# Mutational analysis of a minibinder against a bacterial rhodanese-like protein

The target is a bacterial rhodanese-like domain-containing protein.

Target sequence: MAETISRQELQEAISAGDVIVVETLRAEHFQQGHLPGAIHIQYEAIADRAGELLPDKDAQIVTYCSNTACRNCEIAANQLAAMGYTNVRKYAEGKQDWEEAGLPLEVPAAVKEATR

Starting binder sequence: ENELDKLKREVVKKLKEKYGDKFSEEFIDYYLEDIYDFIEIFFDPYLRGYHDVYDIVDQVYFKLKDIKEAQ

Folding the sequences together gives this model.
Amino acid sequence: MAETISRQELQEAISAGDVIVVETLRAEHFQQGHLPGAIHIQYEAIADRAGELLPDKDAQIVTYCSNTACRNCEIAANQLAAMGYTNVRKYAEGKQDWEEAGLPLEVPAAVKEATR
Amino acid sequence: ENELDKLKREVVKKLKEKYGDKFSEEFIDYYLEDIYDFIEIFFDPYLRGYHDVYDIVDQVYFKLKDIKEAQ
């Protein structure tokens, strides 16, 4: 079972620049809006891409998905731990909790051009 | 028929299409009421756009995988 991080602690870590935040949903969801500074690695792609995208296995990493009903972020966090990552937690409440708290999401520049 | 019932039917249909090589129709049908109850958890997020049918299908797959591995 992956440990959790609260929304407040995650906000603090993002502000400090002390965390790598990973969205584990499909690309469509990431492109519609993601947490500030998040990178995208679908849970299925963790085994293939983590070595390139997360080269520091001791870095603070937080995985998230949509809400508490979604298992993507737990599956991703467990896979990372099995690969030797030592500091992985999940933001279980996810993107829905972030938006409901009134916090902004980032939208990739390519999506903004497409919606014009 | 209400929107939740439509969602339940569509999720089970897509589940059989995507994961029919992992779970027999008999296995899915045996657990059908448990699957329907599980799908209800996603209804509000579904209406709000946080999940689509395909996202929910995968969450049901994870649940069924756990059930099968526990046997």
């Amino acid at each position: 079972m992956a440990e959790t991080i609260s929304r407040q602690e995650l906000q603090e870590a993002i502000s400090a620049g002390d965390v790598i935040v990973v969205e584990t949903l499909r690309a469509e969801h990431f492109q519609q809006g993601h947490l500030p500074g998040a990178i995208h690695i679908q849970y299925e792609a963790i085994a293939d891409r983590a070595g390139e995208l997360l080269p520091d296995k001791d870095a603070q990493i937080v995985t998230y998905c949509s809400n508490t009903a979604c298992r993507n972020c737990e599956i991703a966090a467990n896979q990372l731990a099995a690969m030797g990552y030592t500091n992985v937690r999940k933001y279980a409440e996810g993107k829905q909790d972030w938006e409901e708290a009134g916090l902004p999401l980032e939208v990739p520049a390519a999506v903004k051009e497409a919606t014009r | 028929e209400n929107e939740l019932d439509k969602l339940k039917r569509e999720v089970v249909k897509k589940l059989k299409e995507k994961y029919g090589d992992k779970f027999s129709e008999e296995f899915i049908d045996y657990y059908l009421e448990d699957i329907y109850d599980f799908i209800e958890i996603f209804f509000d997020p579904y209406l709000r756009g946080y999940h689509d049918v395909y996202d929910i299908v995968d969450q049901v797959y994870f649940k069924l995988k756990d059930i099968k591995e526990a046997q």

All structures and effects on binding reported here are computed predictions, not measurements.

## Step 1: D58V and F62M

D58V and F62M, both in binder helix 3, are strongly disfavored by the calculation. In the starting design, F62 rests against target Y43, R71 and I75, while D58 lies near the like-charged target E44. The variant cannot be placed reliably on the target. Any relief of charge repulsion is probably outweighed by losing the aromatic ring, the aspartate or both. The starting sequence remains the working design.

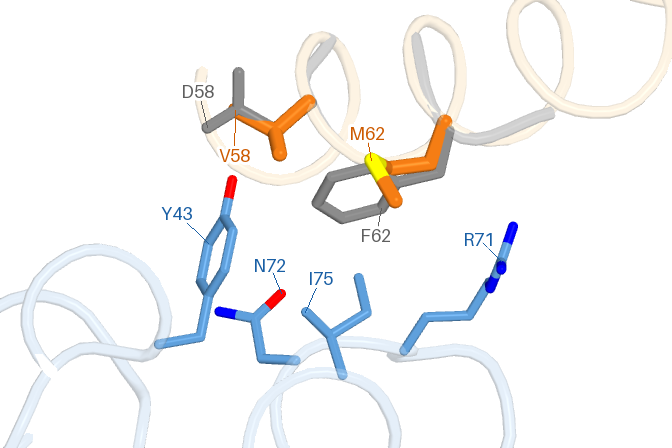
F62M and D58V overlaid on the earlier pose, with old side chains in gray, new ones in orange and target Y43, R71, N72 and I75 in blue. These views use one predicted model apiece and draw its polar contacts as dashes; the text goes by what most predictions agree on, which may be fewer bonds.

## Step 2: P45N and Y50W

P45N in helix 2 and Y50W in the following loop are together expected to help greatly. P45 only grazes target N67 and Q96, whereas N45 hydrogen bonds to N67. W50 gives up the tyrosine's hydrogen bond to target E99 and lies against target K95 and Q96. Elsewhere, binder K18 gains a salt bridge to target E44, binder Y19 a hydrogen bond to target Y43, and binder Y54 contact with target R26.

The broader ring, the new amide and the removal of a helical proline may all contribute. Both mutations enter the working design.

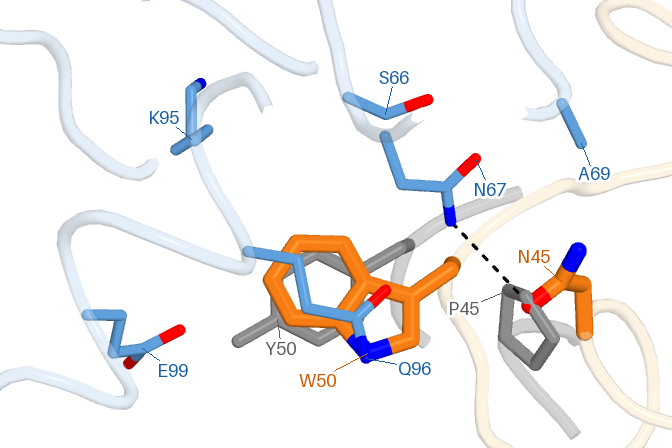
Y50W and P45N with target S66, N67, A69, K95, Q96 and E99.

## Step 3: F42Y

F42Y in helix 2 leaves predicted binding essentially unchanged. Either ring sits against target A69, and the tyrosine adds a hydrogen bond to that residue's backbone. The bond may only repay the cost of taking the hydroxyl out of water. The working design keeps F42.

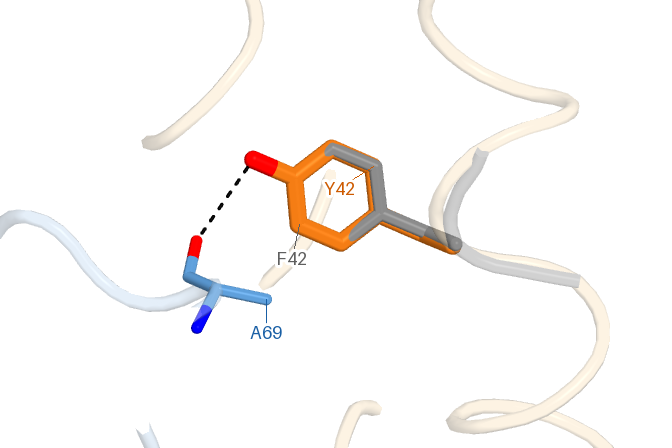
F42Y beside target A69.

## Step 4: W50Y and Y61R

The calculation strongly disfavors the loop reversion W50Y combined with Y61R in helix 3. Y50 keeps contact with target Q96 but not K95, and binder position 61 only skims target Y43 with either side chain. Binder Y19 loses its hydrogen bond to target Y43, and binder Y54 and F62 lose their packing on target R26 and N72, respectively. The smaller ring at position 50 may loosen the wider interface, although Y61R could share responsibility. Neither mutation is kept.

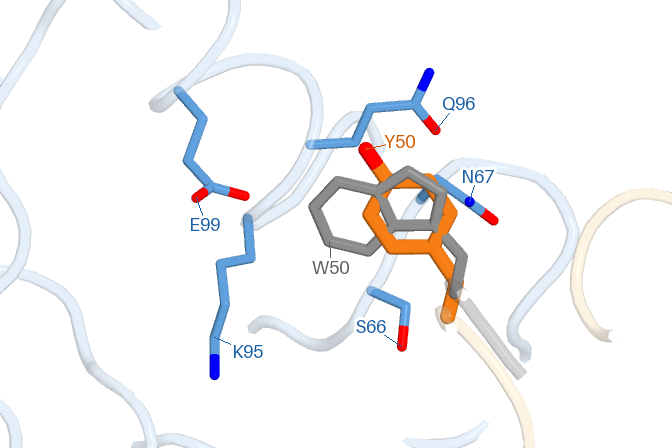
W50Y with target S66, N67, K95, Q96 and E99.

## Step 5: N45L, D52A and D58L

N45L in helix 2, D52A in the loop and D58L in helix 3 are expected to hurt severely. In the working design, N45 hydrogen bonds to target N67, D52 forms a salt bridge with target R26, and D58 touches target Y43. The nonpolar replacements cannot make such hydrogen bonds or salt bridges, which may explain why no dependable binding geometry emerges. The individual costs are unresolved, and the set is discarded.

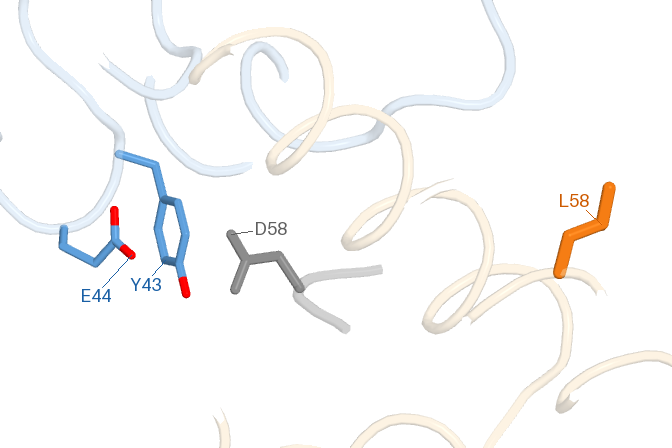
D58L superimposed on the earlier pose, beside target Y43 and E44.

## Step 6: W50H

On its own, the loop mutation W50H is heavily disfavored. Tryptophan spans target K95 and Q96, while the histidine variant has no well-defined position on the target. This single change shows how much the prediction depends on position 50. A small, polar imidazole probably cannot cover the aliphatic portions of these target side chains as the indole does. W50 stays.

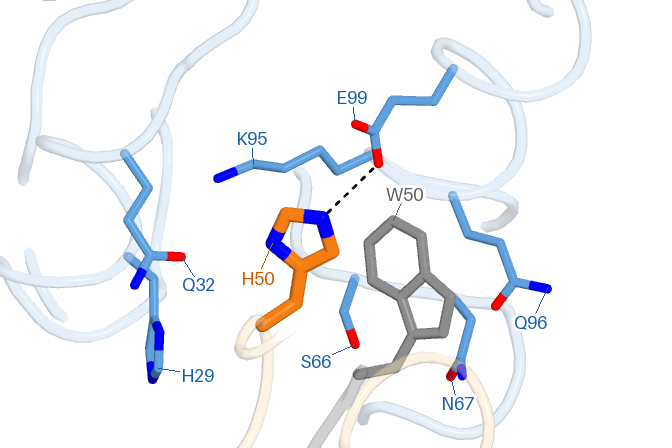
W50H among target residues including S66, K95, Q96 and E99.

## Step 7: H51F

The loop mutation H51F is favored by the calculation. Histidine hydrogen bonds to target S66, whereas phenylalanine settles against target A69 and C70. These small, largely nonpolar side chains appear to suit a hydrophobic ring well enough to outweigh the lost bond. F51 joins the working design.

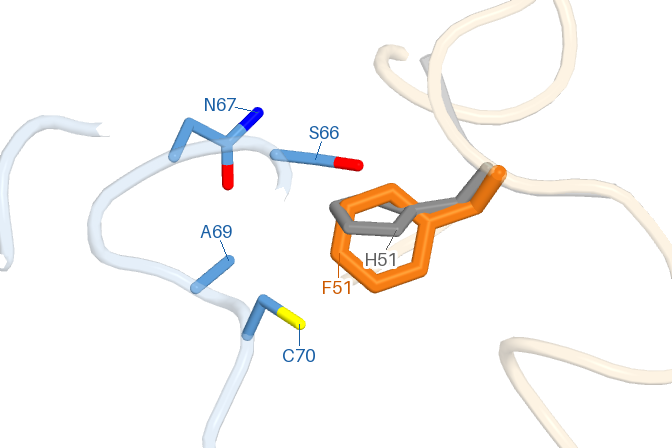
H51F with target S66, N67, A69 and C70.

## Step 8: N45W and W50Y

Pairing N45W in helix 2 with W50Y in the loop is expected to hurt substantially. W45 trades the hydrogen bond to target N67 for packing on N67 and A69 and a bond to target Q96. Y50 loses target K95 but still touches Q96, and it hydrogen bonds to target E99 and, through backbone, S66. Binder R48 gains a salt bridge to target E100 and binder F51 reaches target S66 and N67, while binder F62 loses target N72.

The added contacts do not explain the outcome. As in step 4, losing W50 is a plausible cause but is not isolated. The working design is unchanged.

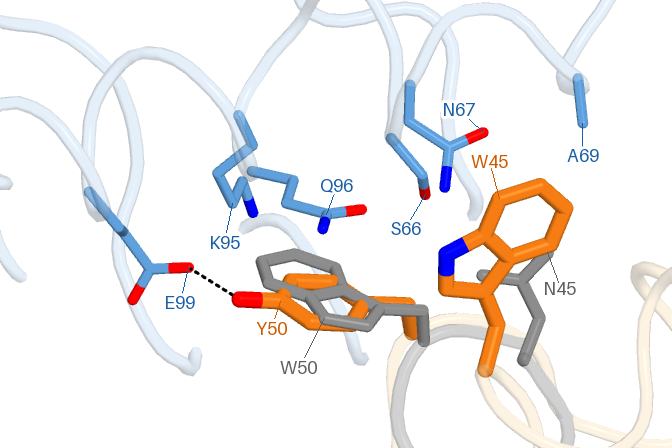
W50Y and N45W with target S66, N67, A69, K95, Q96 and E99.

## Step 9: W50H, D52E and Q59D

W50H and D52E in the loop, with Q59D in helix 3, are strongly disfavored. The variant's placement is too uncertain to assign new contacts. W50H, damaging alone, may be sufficient to explain this. D52E also lengthens the side chain paired with target R26, and Q59D puts a shorter, charged group in place of a glutamine that touches target C70 and hydrogen bonds to target N72 and the R71 backbone. None is carried forward.

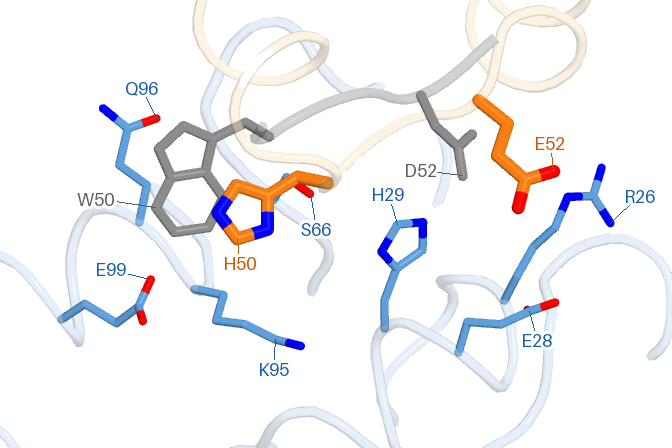
W50H and D52E with target residues including R26, H29, K95 and Q96.

## Step 10: L15V and F42Y

The calculation is indifferent to L15V in helix 1 combined with F42Y in helix 2. Neither leucine nor valine at position 15 makes lasting contact with the target. Y42 again rests on target A69 and bonds to its backbone, while binder Q59 loses its packing on target C70. As in step 3, the hydroxyl seems to offer no net benefit, and both mutations are set aside.

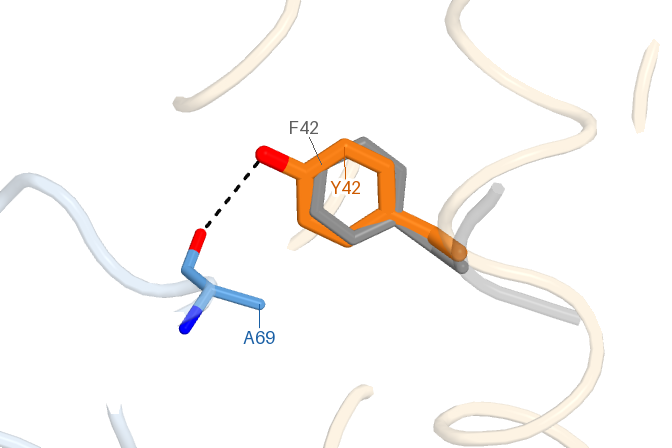
F42Y next to target A69.

## Step 11: K63M

K63M in helix 3 is expected neither to help nor to hurt. Lysine and methionine both make only glancing contact with target R71. Removing a positive charge near an arginine could ease repulsion, but this position is probably too peripheral for that to matter. K63 is retained.

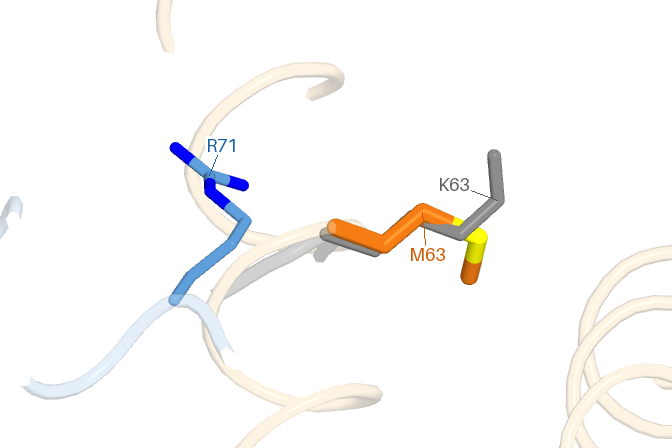
K63M near target R71.

## Step 12: W50V, Q59K and F62Q

W50V in the loop, together with Q59K and F62Q in helix 3, is expected to hurt greatly. No credible bound arrangement is found. Valine is probably too short to replace tryptophan on target K95 and Q96, and glutamine lacks the ring that F62 lays across target Y43, R71, N72 and I75. Q59K also replaces a hydrogen-bonding amide with a positive charge near target R71. Any of these could contribute, and all are dropped.

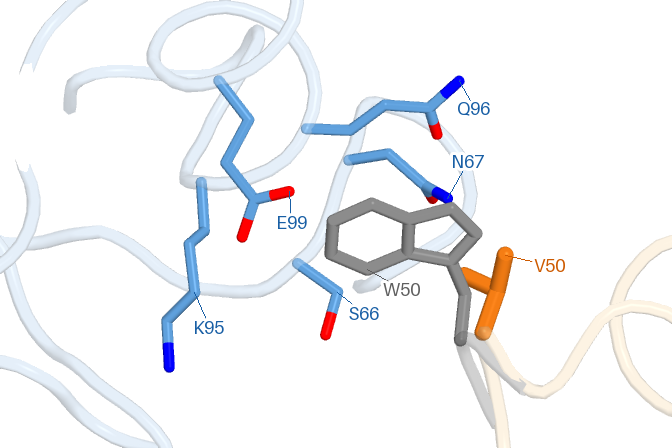
W50V overlaid on the earlier pose, with target S66, N67, K95, Q96 and E99.

## Step 13: K63M and K65E

Predicted binding stays about the same with K63M and K65E in helix 3. Position 63 still only brushes target R71, and position 65 has no persistent target contact with either charge. The reversal is presumably tolerated because it lies outside the interface. The working design keeps both lysines.

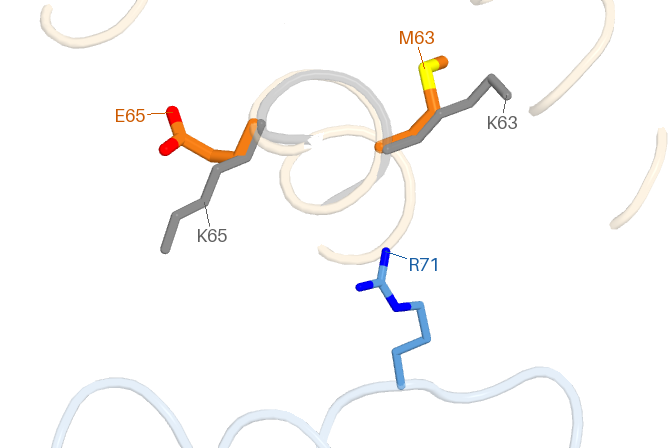
K63M and K65E with target R71.

## Step 14: Y19F, I41S and D52T

Y19F in helix 1, I41S in helix 2 and D52T in the loop are together expected to help. F19 loses the hydrogen bond to target Y43, and T52 exchanges the salt bridge with target R26 for faint contact with target E28 and H29. Position 41 has no stable target contact before or after. Meanwhile, binder D58 gains a hydrogen bond to target Y43, and binder W50 a backbone hydrogen bond to target S66.

Contacts at the mutated sites do not account for the gain, which may come from a small resettling of the loop and helix 3. No single mutation can be credited, and all three enter the working design.

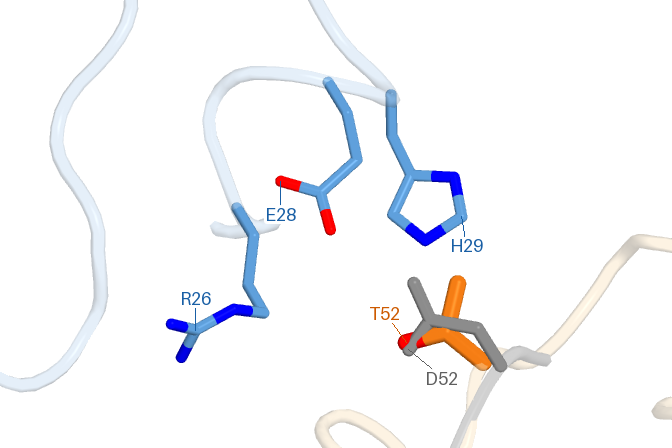
D52T with target R26, E28 and H29.

## Step 15: F42L and F62H

The calculation disfavors F42L in helix 2 combined with F62H in helix 3. L42 retains little of the phenylalanine's contact with target A69. H62 still lies against target Y43, R71 and I75, and it hydrogen bonds to target N72. Binder D58 gains a salt bridge to target R26, but binder W50 loses its backbone bond to target S66. The new polar interactions apparently fail to make up for that bond and the reduced nonpolar contact. Both phenylalanines stay.

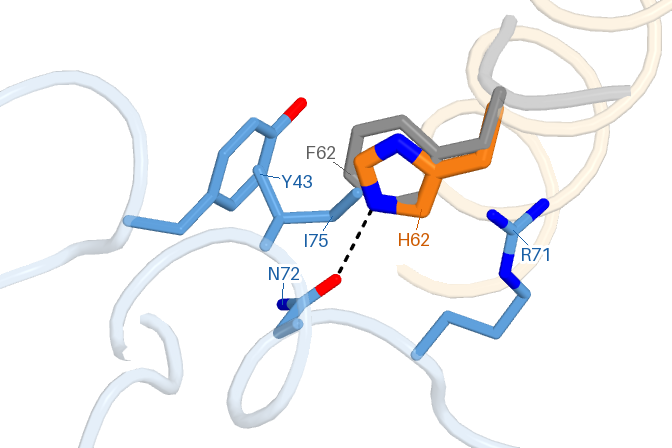
F62H with target Y43, R71, N72 and I75.

## Step 16: F51I, T52S and D58S

F51I and T52S in the loop, with D58S in helix 3, are heavily disfavored. The variant has no trustworthy placement on the target. Isoleucine may fit target A69 and C70 less well than the flat ring, and serine may be too short to reproduce the contacts of D58 with target Y43. T52 has little contact to lose, though its role is not isolated. The working design stands.

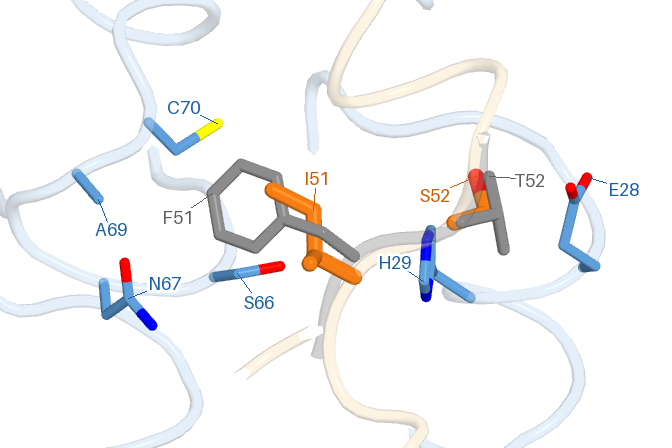
F51I and T52S superimposed on the earlier pose, with target E28, H29, S66, N67, A69 and C70.

## Step 17: D58V and Q59W

D58V and Q59W, neighbors in helix 3, are expected to hurt severely. How this variant would sit on the target is unresolved. Valine cannot supply the aspartate's hydrogen bond to target Y43, and tryptophan is probably too bulky for the site where glutamine meets target C70, R71 and N72. Neither mutation is adopted.

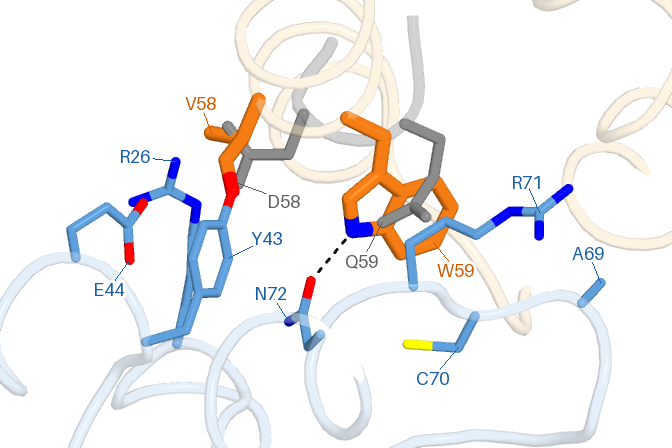
Q59W and D58V with target residues including Y43, E44, C70, R71 and N72.

## Final design and interface preferences

The best design is the working design from step 14, which the calculation strongly favors over the start. It carries Y19F, I41S, P45N, Y50W, H51F and D52T.

Final binder sequence: ENELDKLKREVVKKLKEKFGDKFSEEFIDYYLEDIYDFIESFFDNYLRGWFTVYDIVDQVYFKLKDIKEAQ

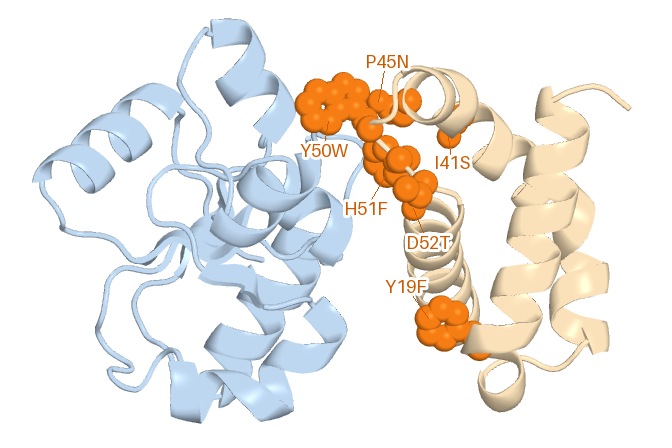
The final complex, with the target in pale blue, the binder in pale orange and side chains that differ from the start as orange spheres.

The predictions favor an interface built on aromatic side chains. Single mutations support tryptophan over histidine at binder position 50, against target K95 and Q96, and phenylalanine over histidine at position 51, against target A69 and C70. Combined mutations suggest keeping F62 on target Y43, R71, N72 and I75. At binder position 42, phenylalanine and tyrosine serve about equally against target A69.

Around these rings, the favored design places polar groups: N45 at target N67, D58 at target Y43, and Q59 at target N72 and the R71 backbone. Every variant replacing one of them is strongly disfavored, though always alongside other mutations. This includes D58, despite its proximity to the acidic target E44. Binder K18, Y54, D55 and D66 also contact target E44, R26, H29 and R71, respectively, but are not varied.

The predictions argue against shrinking the aromatic residues or exchanging these polar side chains for hydrophobic ones. They tolerate the tested changes at binder positions 15, 63 and 65 and do not require a salt bridge from position 52. Extra hydrogen bonds and salt bridges bring no dependable predicted gain, especially when they come at the expense of aromatic packing.